Reading a nanobody interface on Gar1, one mutation at a time

An arginine stands on a loop of Gar1, beside strands bearing two phenylalanines, a tyrosine and an aspartate. This patch of the H/ACA RNA-protein complex component, from Hadesarchaea archaeon, is the site our nanobody faces.

Target sequence: MREAARKPGGRMKRVGRLLHRTTRGLVARLEAPQKLGEPLLVRGKGEVGRIFDLFGPVSRPYALIRPRKGLGEEELASLLGKELYVEGGR

Starting nanobody: QVQLQESGGGLVQAGGSLRLSCAVSGIIFSESYMYWYRQAPGKQRELVAIIITENFIVYADSAKGRFTISRDNTKNTVYLQMDNLKPEDTAVYYCNAIYDFVSYWGQGTQVTVSS

The two are predicted to dock like this:
Amino acid sequence: MREAARKPGGRMKRVGRLLHRTTRGLVARLEAPQKLGEPLLVRGKGEVGRIFDLFGPVSRPYALIRPRKGLGEEELASLLGKELYVEGGR
Amino acid sequence: QVQLQESGGGLVQAGGSLRLSCAVSGIIFSESYMYWYRQAPGKQRELVAIIITENFIVYADSAKGRFTISRDNTKNTVYLQMDNLKPEDTAVYYCNAIYDFVSYWGQGTQVTVSS
Repeated sequence: MREAARKPGGRMKRVGRLLHRTTRGLVARLEAPQKLGEPLLVRGKGEVGRIFDLFGPVSRPYALIRPRKGLGEEELASLLGKELYVEGGR
Repeated sequence: QVQLQESGGGLVQAGGSLRLSCAVSGIIFSESYMYWYRQAPGKQRELVAIIITENFIVYADSAKGRFTISRDNTKNTVYLQMDNLKPEDTAVYYCNAIYDFVSYWGQGTQVTVSS
């Protein structure tokens, strides 16, 4: 019998971590180059925003993230320190 | 209308200092992210420094240890203190504001560093 269980996070790739919140945005440190506009996800919460700008070292850039609509101030604060993911294989 | 006006550029001898200012109007300045870029003749515009908050600042490698970005939200102004200037720092310096995820640019101020 083949193993039927899927690996956790098989379609999700960890790419960084949220560092900082501003009034209108989020800042992350990423572990690899990413594209502008890339959706960023938090485990258990889905998409939290999209990359607006990238700066700093190419191999480990900072990202300024535009939060998705519908996230209130308390939700944004709860995201700090969370790991960020992108959807794999797309 | 959003306006960004750089000032403080000029001619300086190598080893000298300049302080650039960028006065901003037409947005809520405290909610903006402020950047300094520079562009030398024949080269691409390059990032110099970013200030997200007074406590979250990122420098390009070429600026670390010599340049200091700061902001004064009561004067709606961002600054770039440039110390130990070198001829390779010669460029037009631009301030850039990101406000509500829209990018606004100043017209630039010339910095020329003679040897």

Residues are numbered sequentially along each chain, not by an antibody scheme. All structures and binding effects here, however believable, are computed rather than measured. Each mutant is made from the working design, the best so far, and compared with it. Only a mutation that improves on it is carried forward.

1. Problem: What comes of isoleucine in place of Val102, in the nanobody's CDR3? Solution: Predicted affinity is about the same. Neither side chain makes steady contact with Gar1, so the extra carbon probably has nothing to act on.

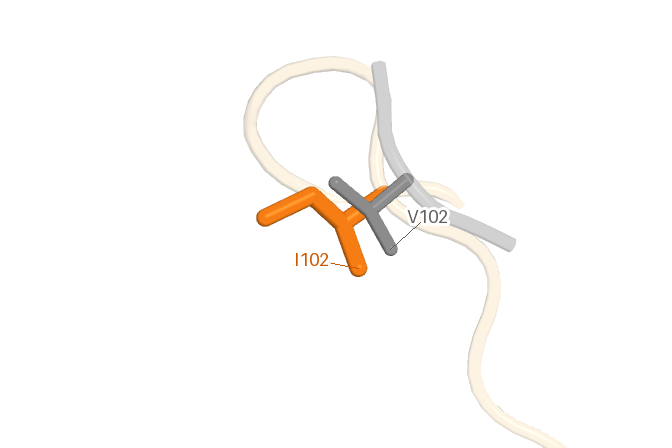
Isoleucine (orange) in place of Val102 (gray), with no target residue, blue in the other close-ups, near enough to draw. Only one of the repeated predictions is pictured each time, with dashes for its possible hydrogen bonds; a bond that most other predictions lack is treated as absent in the text.

2. Problem: How does proline in place of Thr53, in CDR2, fare? Solution: The modelled interface deteriorates. Threonine only grazes Gar1's His20, while proline rests against Gar1's Thr22, but the nanobody's Phe56 loses contact with target Val27. Proline's rigid ring may reshape the loop at its neighbor's expense.

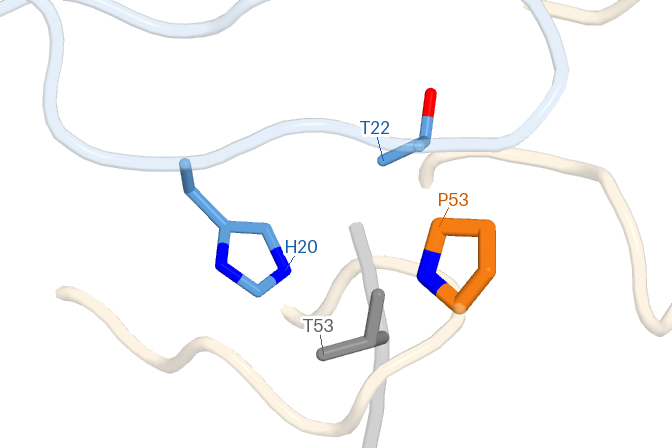
Proline in place of Thr53, with the target's His20 and Thr22.

3. Problem: What follows from tryptophan in place of Ile98, in CDR3? Solution: The mutant scores far below the working design. Isoleucine lies against Gar1's Phe52, and with tryptophan the nanobody cannot be placed reliably. The double ring may be too bulky, though there are no dependable contacts to confirm this.

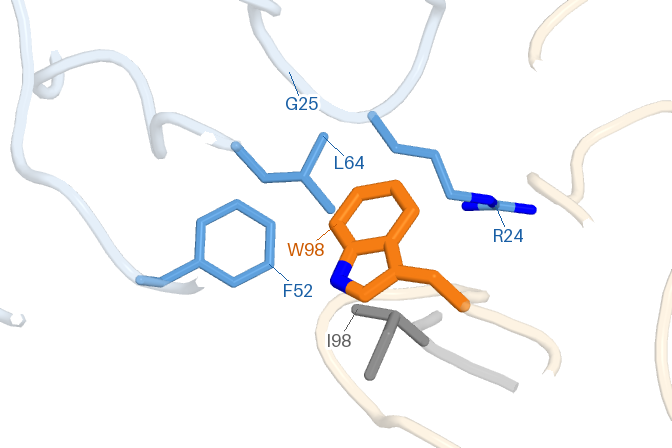
Tryptophan in place of Ile98, with the target's Arg24, Gly25, Phe52 and Leu64.

4. Problem: What is the effect of asparagine in place of Asp100, in CDR3? Solution: The modelled interface holds about level. Aspartate forms a salt bridge with Gar1's Arg24, which the neutral amide merely brushes. This bridge appears dispensable, perhaps because the nanobody's Glu31 also pairs with that arginine.

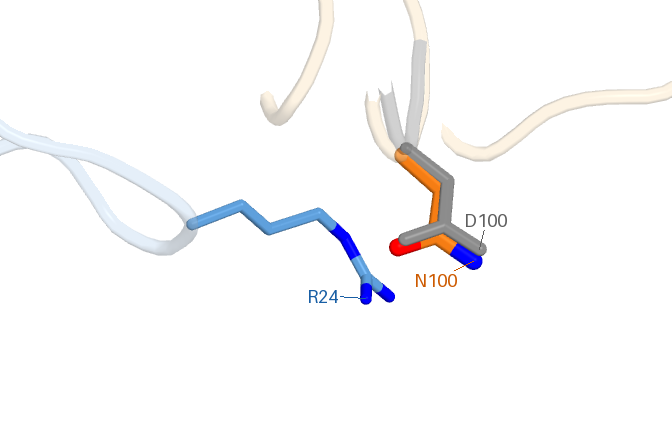
Asparagine in place of Asp100, with the target's Arg24.

5. Problem: What happens with asparagine in place of Val58, in CDR2? Solution: This is expected to reduce affinity sharply. Valine sits against Gar1's Phe55 and Tyr62, whereas the mutant yields no trustworthy binding arrangement. A polar amide is probably a poor partner for these aromatic rings.

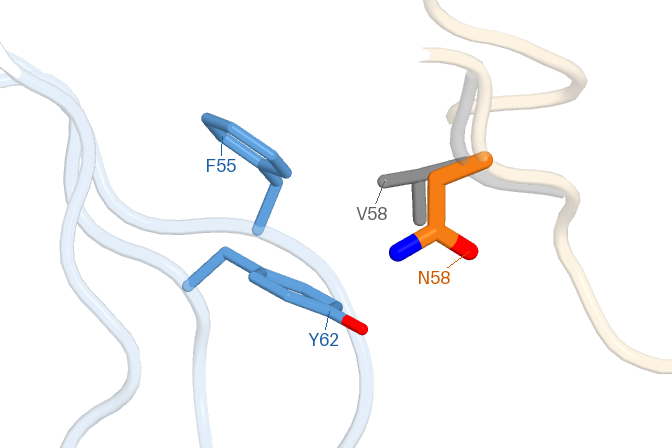
Asparagine in place of Val58, laid onto the earlier design's pose, with the target's Phe55 and Tyr62.

6. Problem: Where does leucine in place of Glu31, in CDR1, leave the design? Solution: It scores below the working design. Leucine keeps glutamate's contact with Gar1's Thr23 but cannot form its salt bridge with Arg24. Unlike the bridge from Asp100, this one seems to matter.

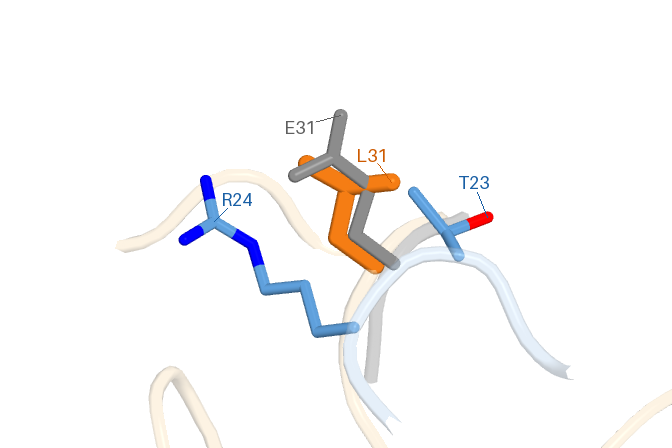
Leucine in place of Glu31, with the target's Thr23 and Arg24.

7. Problem: What does tyrosine in place of Phe101, in CDR3, do? Solution: The modelled interface deteriorates badly. Phenylalanine nestles among Gar1's Arg24, Gly25, Phe52, Leu64, Ile65, Arg66 and Pro67. Tyrosine hydrogen-bonds to the backbone of Arg24 but packs only against Phe52 and Arg66, while the nanobody's Tyr99 comes to lean on Arg24. Accommodating the hydroxyl seems to pull the ring out of its pocket.

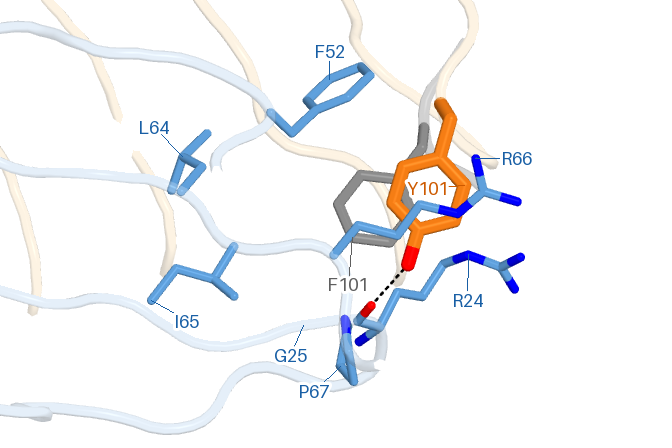
Tyrosine in place of Phe101, with the target's Arg24, Gly25, Phe52 and Leu64 through Pro67.

8. Problem: And what of tryptophan in place of Phe101? Solution: This mutation is expected to enhance affinity. Tryptophan touches the same Gar1 residues as phenylalanine, so the contacts alone do not explain the gain. Its broader ring plausibly fills the pocket more fully, with no hydroxyl to accommodate. Trp101 joins the working design.

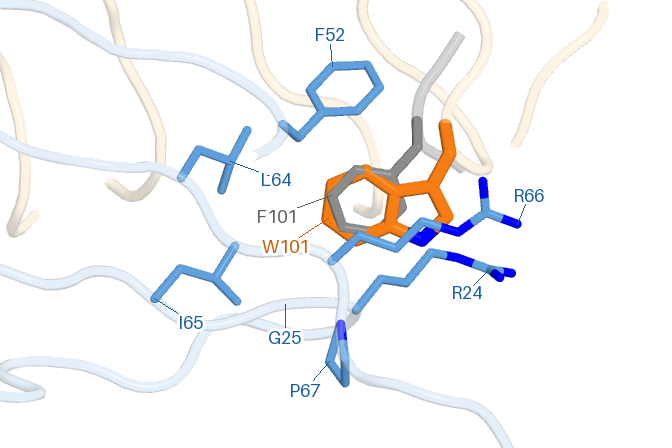
Tryptophan in place of Phe101, with the target's Arg24, Gly25, Phe52 and Leu64 through Pro67.

9. Problem: How does aspartate in place of Glu31, in CDR1, compare? Solution: It scores about even with the working design, so glutamate stays. The shorter acid gives up Gar1's Thr23 but keeps the salt bridge with Arg24. Leucine did the reverse and fell behind, which suggests that charge is what counts here.

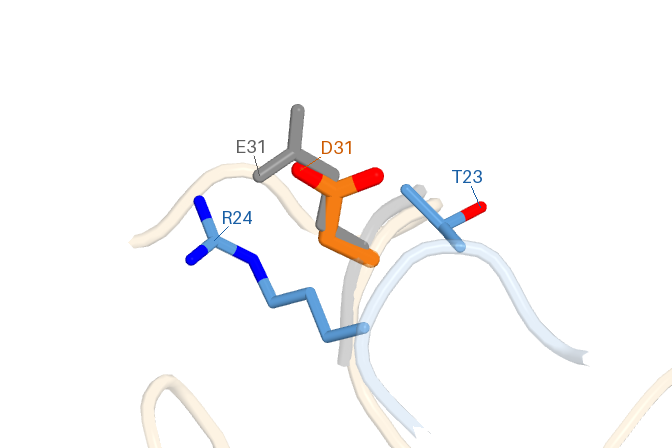
Aspartate in place of Glu31, with the target's Thr23 and Arg24.

10. Problem: What results from threonine in place of Tyr33, in CDR1? Solution: Affinity is expected to fall. Tyrosine lies against Gar1's Thr22 and Leu64 and hydrogen-bonds to Thr22 and the backbone of Gly25, while threonine scarcely reaches Leu64. The nanobody's Ile52 and Asp100 gain packing on target Val27 and Arg24 respectively, but its Phe56 leaves target Phe55. Threonine looks too short for the job.

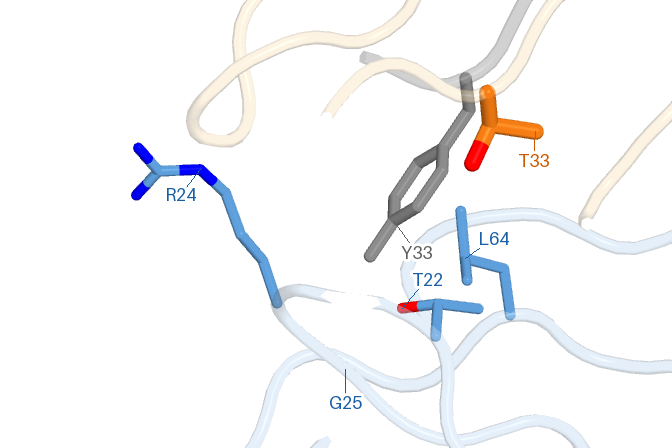
Threonine in place of Tyr33, with the target's Thr22, Arg24, Gly25 and Leu64.

11. Problem: What about leucine in place of Tyr33? Solution: The modelled interface deteriorates. Leucine preserves the packing against Gar1's Thr22 and Leu64 but makes neither hydrogen bond. Again the nanobody's Ile52 gains target Val27 and its Phe56 loses target Phe55. Together, the two mutants suggest that this position needs both tyrosine's reach and its hydroxyl.

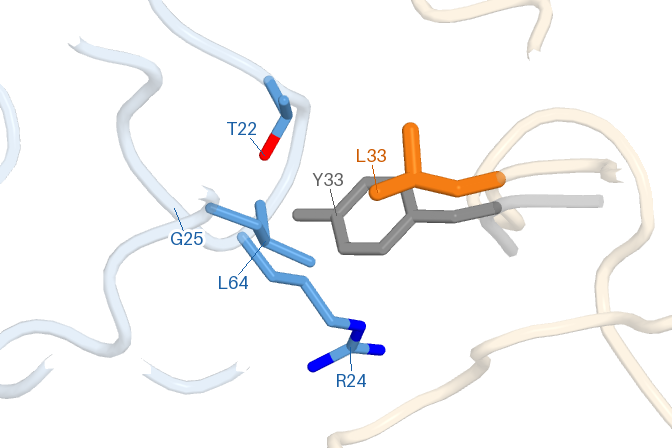
Leucine in place of Tyr33, with the target's Thr22, Arg24, Gly25 and Leu64.

12. Problem: What changes with arginine in place of Ile98, in CDR3? Solution: The mutant scores below the working design. Arginine keeps the contact with Gar1's Phe52 and adds a salt bridge with Asp53, so the contacts do not account for the loss. Since tryptophan also fared poorly, a compact hydrophobic side chain may fit best.

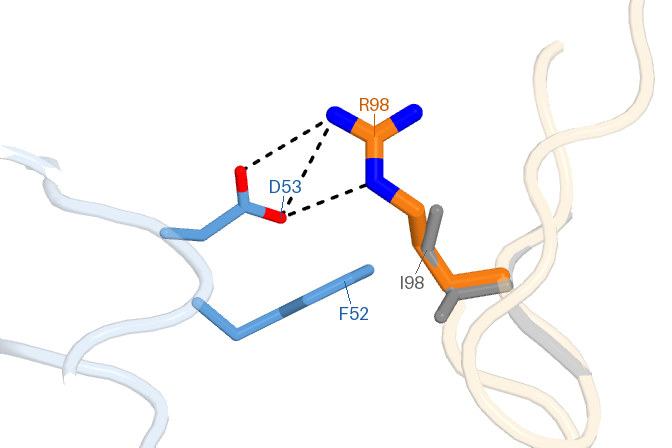
Arginine in place of Ile98, with the target's Phe52 and Asp53.

13. Problem: What comes of leucine in place of Ile52, in CDR2? Solution: The modelled interface improves. Isoleucine touches Gar1's Thr22, while leucine meets Phe55 and Leu64 instead. The nanobody's Glu31 also gains packing against target Arg24, and its Tyr33 a hydrogen bond to that residue's backbone. Branching farther from the main chain may suit this hydrophobic surface. Leu52 is carried forward.

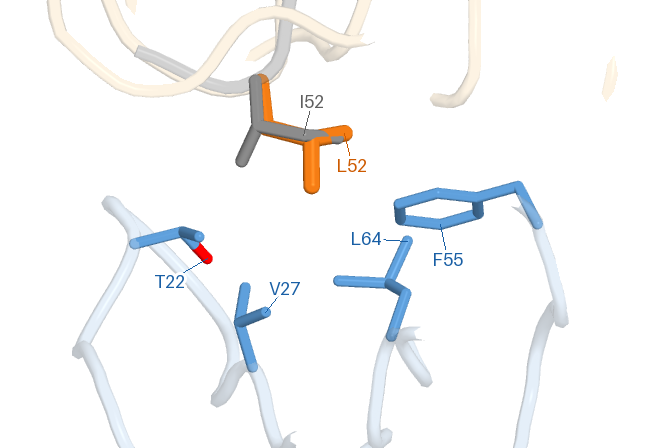
Leucine in place of Ile52, with the target's Thr22, Val27, Phe55 and Leu64.

14. Problem: How does tyrosine in place of Phe56, in CDR2, turn out? Solution: A large drop in affinity is predicted. Phenylalanine contacts Gar1's His20, Val27, Phe55 and Tyr62, and tyrosine keeps all but Phe55. The nanobody's Leu52 loses that ring too, and its Glu31 stops packing against target Arg24. The hydroxyl gains no hydrogen bond to Gar1 and may disturb a snug fit.

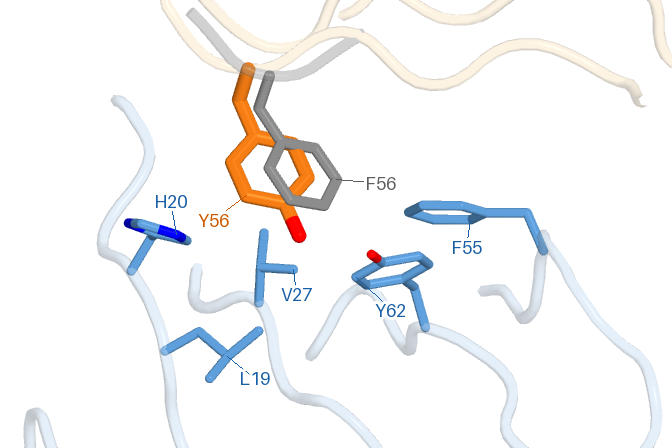
Tyrosine in place of Phe56, with the target's Leu19, His20, Val27, Phe55 and Tyr62.

15. Problem: What is the effect of asparagine in place of Ser30, in CDR1? Solution: The modelled interface is essentially unchanged. Both side chains only skim Gar1's Thr23, and exchanging small polar residues at the rim seems to matter little.

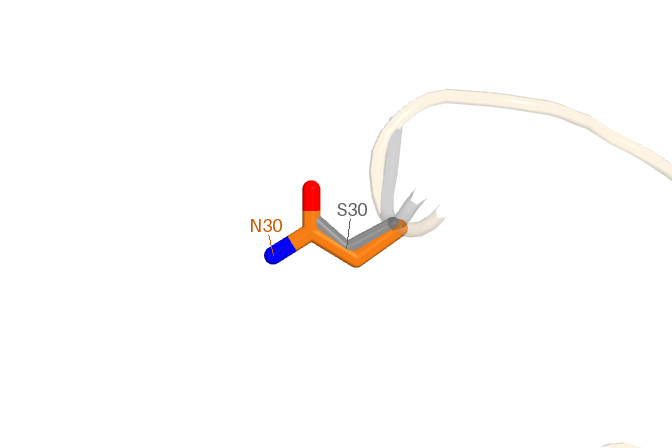
Asparagine in place of Ser30, with no target residue near enough to draw.

16. Problem: What happens with leucine in place of Tyr35, in CDR1? Solution: It is expected to reduce affinity. Tyrosine rests on Gar1's Asp53 and hydrogen-bonds to it, whereas leucine touches Phe55 instead. The nanobody's Glu31 and Leu52 also lose their packing against target Arg24 and Leu64 respectively. A hydrocarbon contact apparently cannot make up for the acid's lost polar partner.

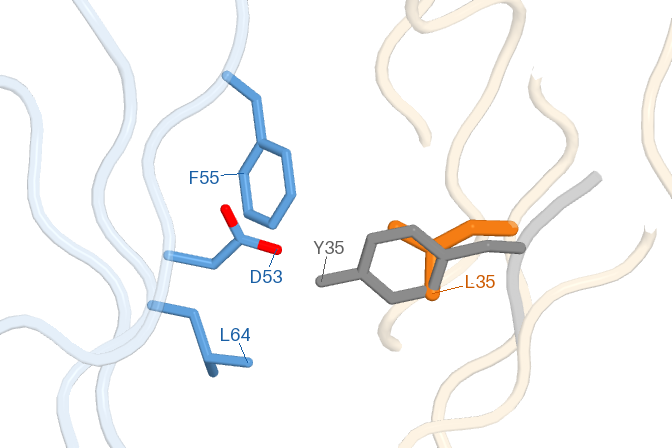
Leucine in place of Tyr35, with the target's Asp53, Phe55 and Leu64.

17. Problem: How does phenylalanine in place of Val58, in CDR2, fare? Solution: The mutant scores above the working design. The ring keeps valine's contacts with Gar1's Phe55 and Tyr62 and extends to Gly56, although the nanobody's Glu31 no longer packs against target Arg24, nor its Leu52 against target Phe55. Read alongside the asparagine mutant, this suggests that the aromatic patch rewards a broad nonpolar partner. Phe58 is kept.

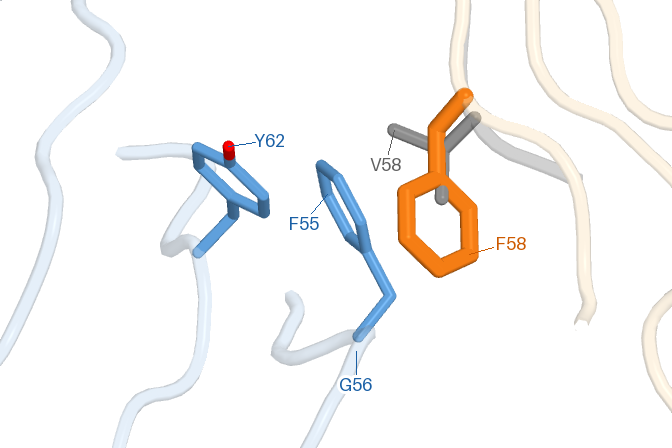
Phenylalanine in place of Val58, with the target's Phe55, Gly56 and Tyr62.

The best design overall carries Leu52, Phe58 and Trp101. It scores far above the starting nanobody, and its interface is predicted with confidence.

Final nanobody: QVQLQESGGGLVQAGGSLRLSCAVSGIIFSESYMYWYRQAPGKQRELVAIILTENFIFYADSAKGRFTISRDNTKNTVYLQMDNLKPEDTAVYYCNAIYDWVSYWGQGTQVTVSS

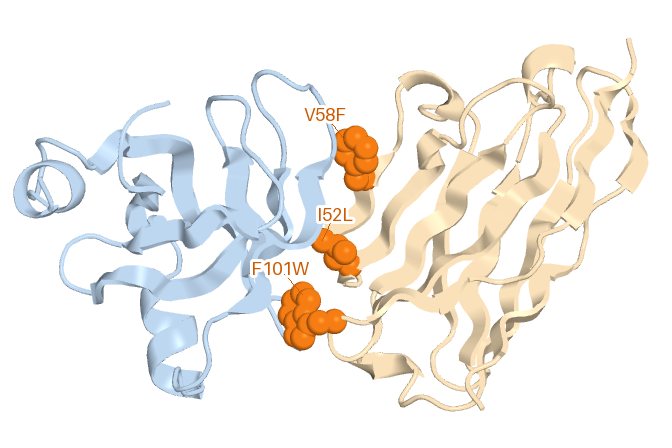
The whole final complex, with Gar1 pale blue, the nanobody pale orange and the side chains that differ from the start as orange spheres.

What does Gar1 want from a binder? The predictions favor large rings on its hydrophobic surfaces. The nanobody's Trp101 occupies the pocket around target Phe52 and Leu64, while its Phe56 and Phe58 cover target Phe55 and Tyr62. Aliphatic residues complete the packing, with the nanobody's Ile50 on target Phe55, Leu52 on target Thr22 and Leu64, and Ile98 on target Phe52.

Among polar contacts, the predictions favor the nanobody's Tyr33 facing the loop from target Thr22 to Gly25, its Tyr35 facing target Asp53, and either acid at position 31 facing target Arg24. Nanobody positions 30, 100 and 102 tolerate the conservative mutations tried.

The predictions argue against tyrosine at nanobody positions 56 and 101, asparagine at 58, proline at 53, and tryptophan or arginine at 98, as well as against giving up the charge at 31 or the tyrosines at 33 and 35. In these models, a new hydrogen bond or salt bridge is no substitute for a side chain that fits.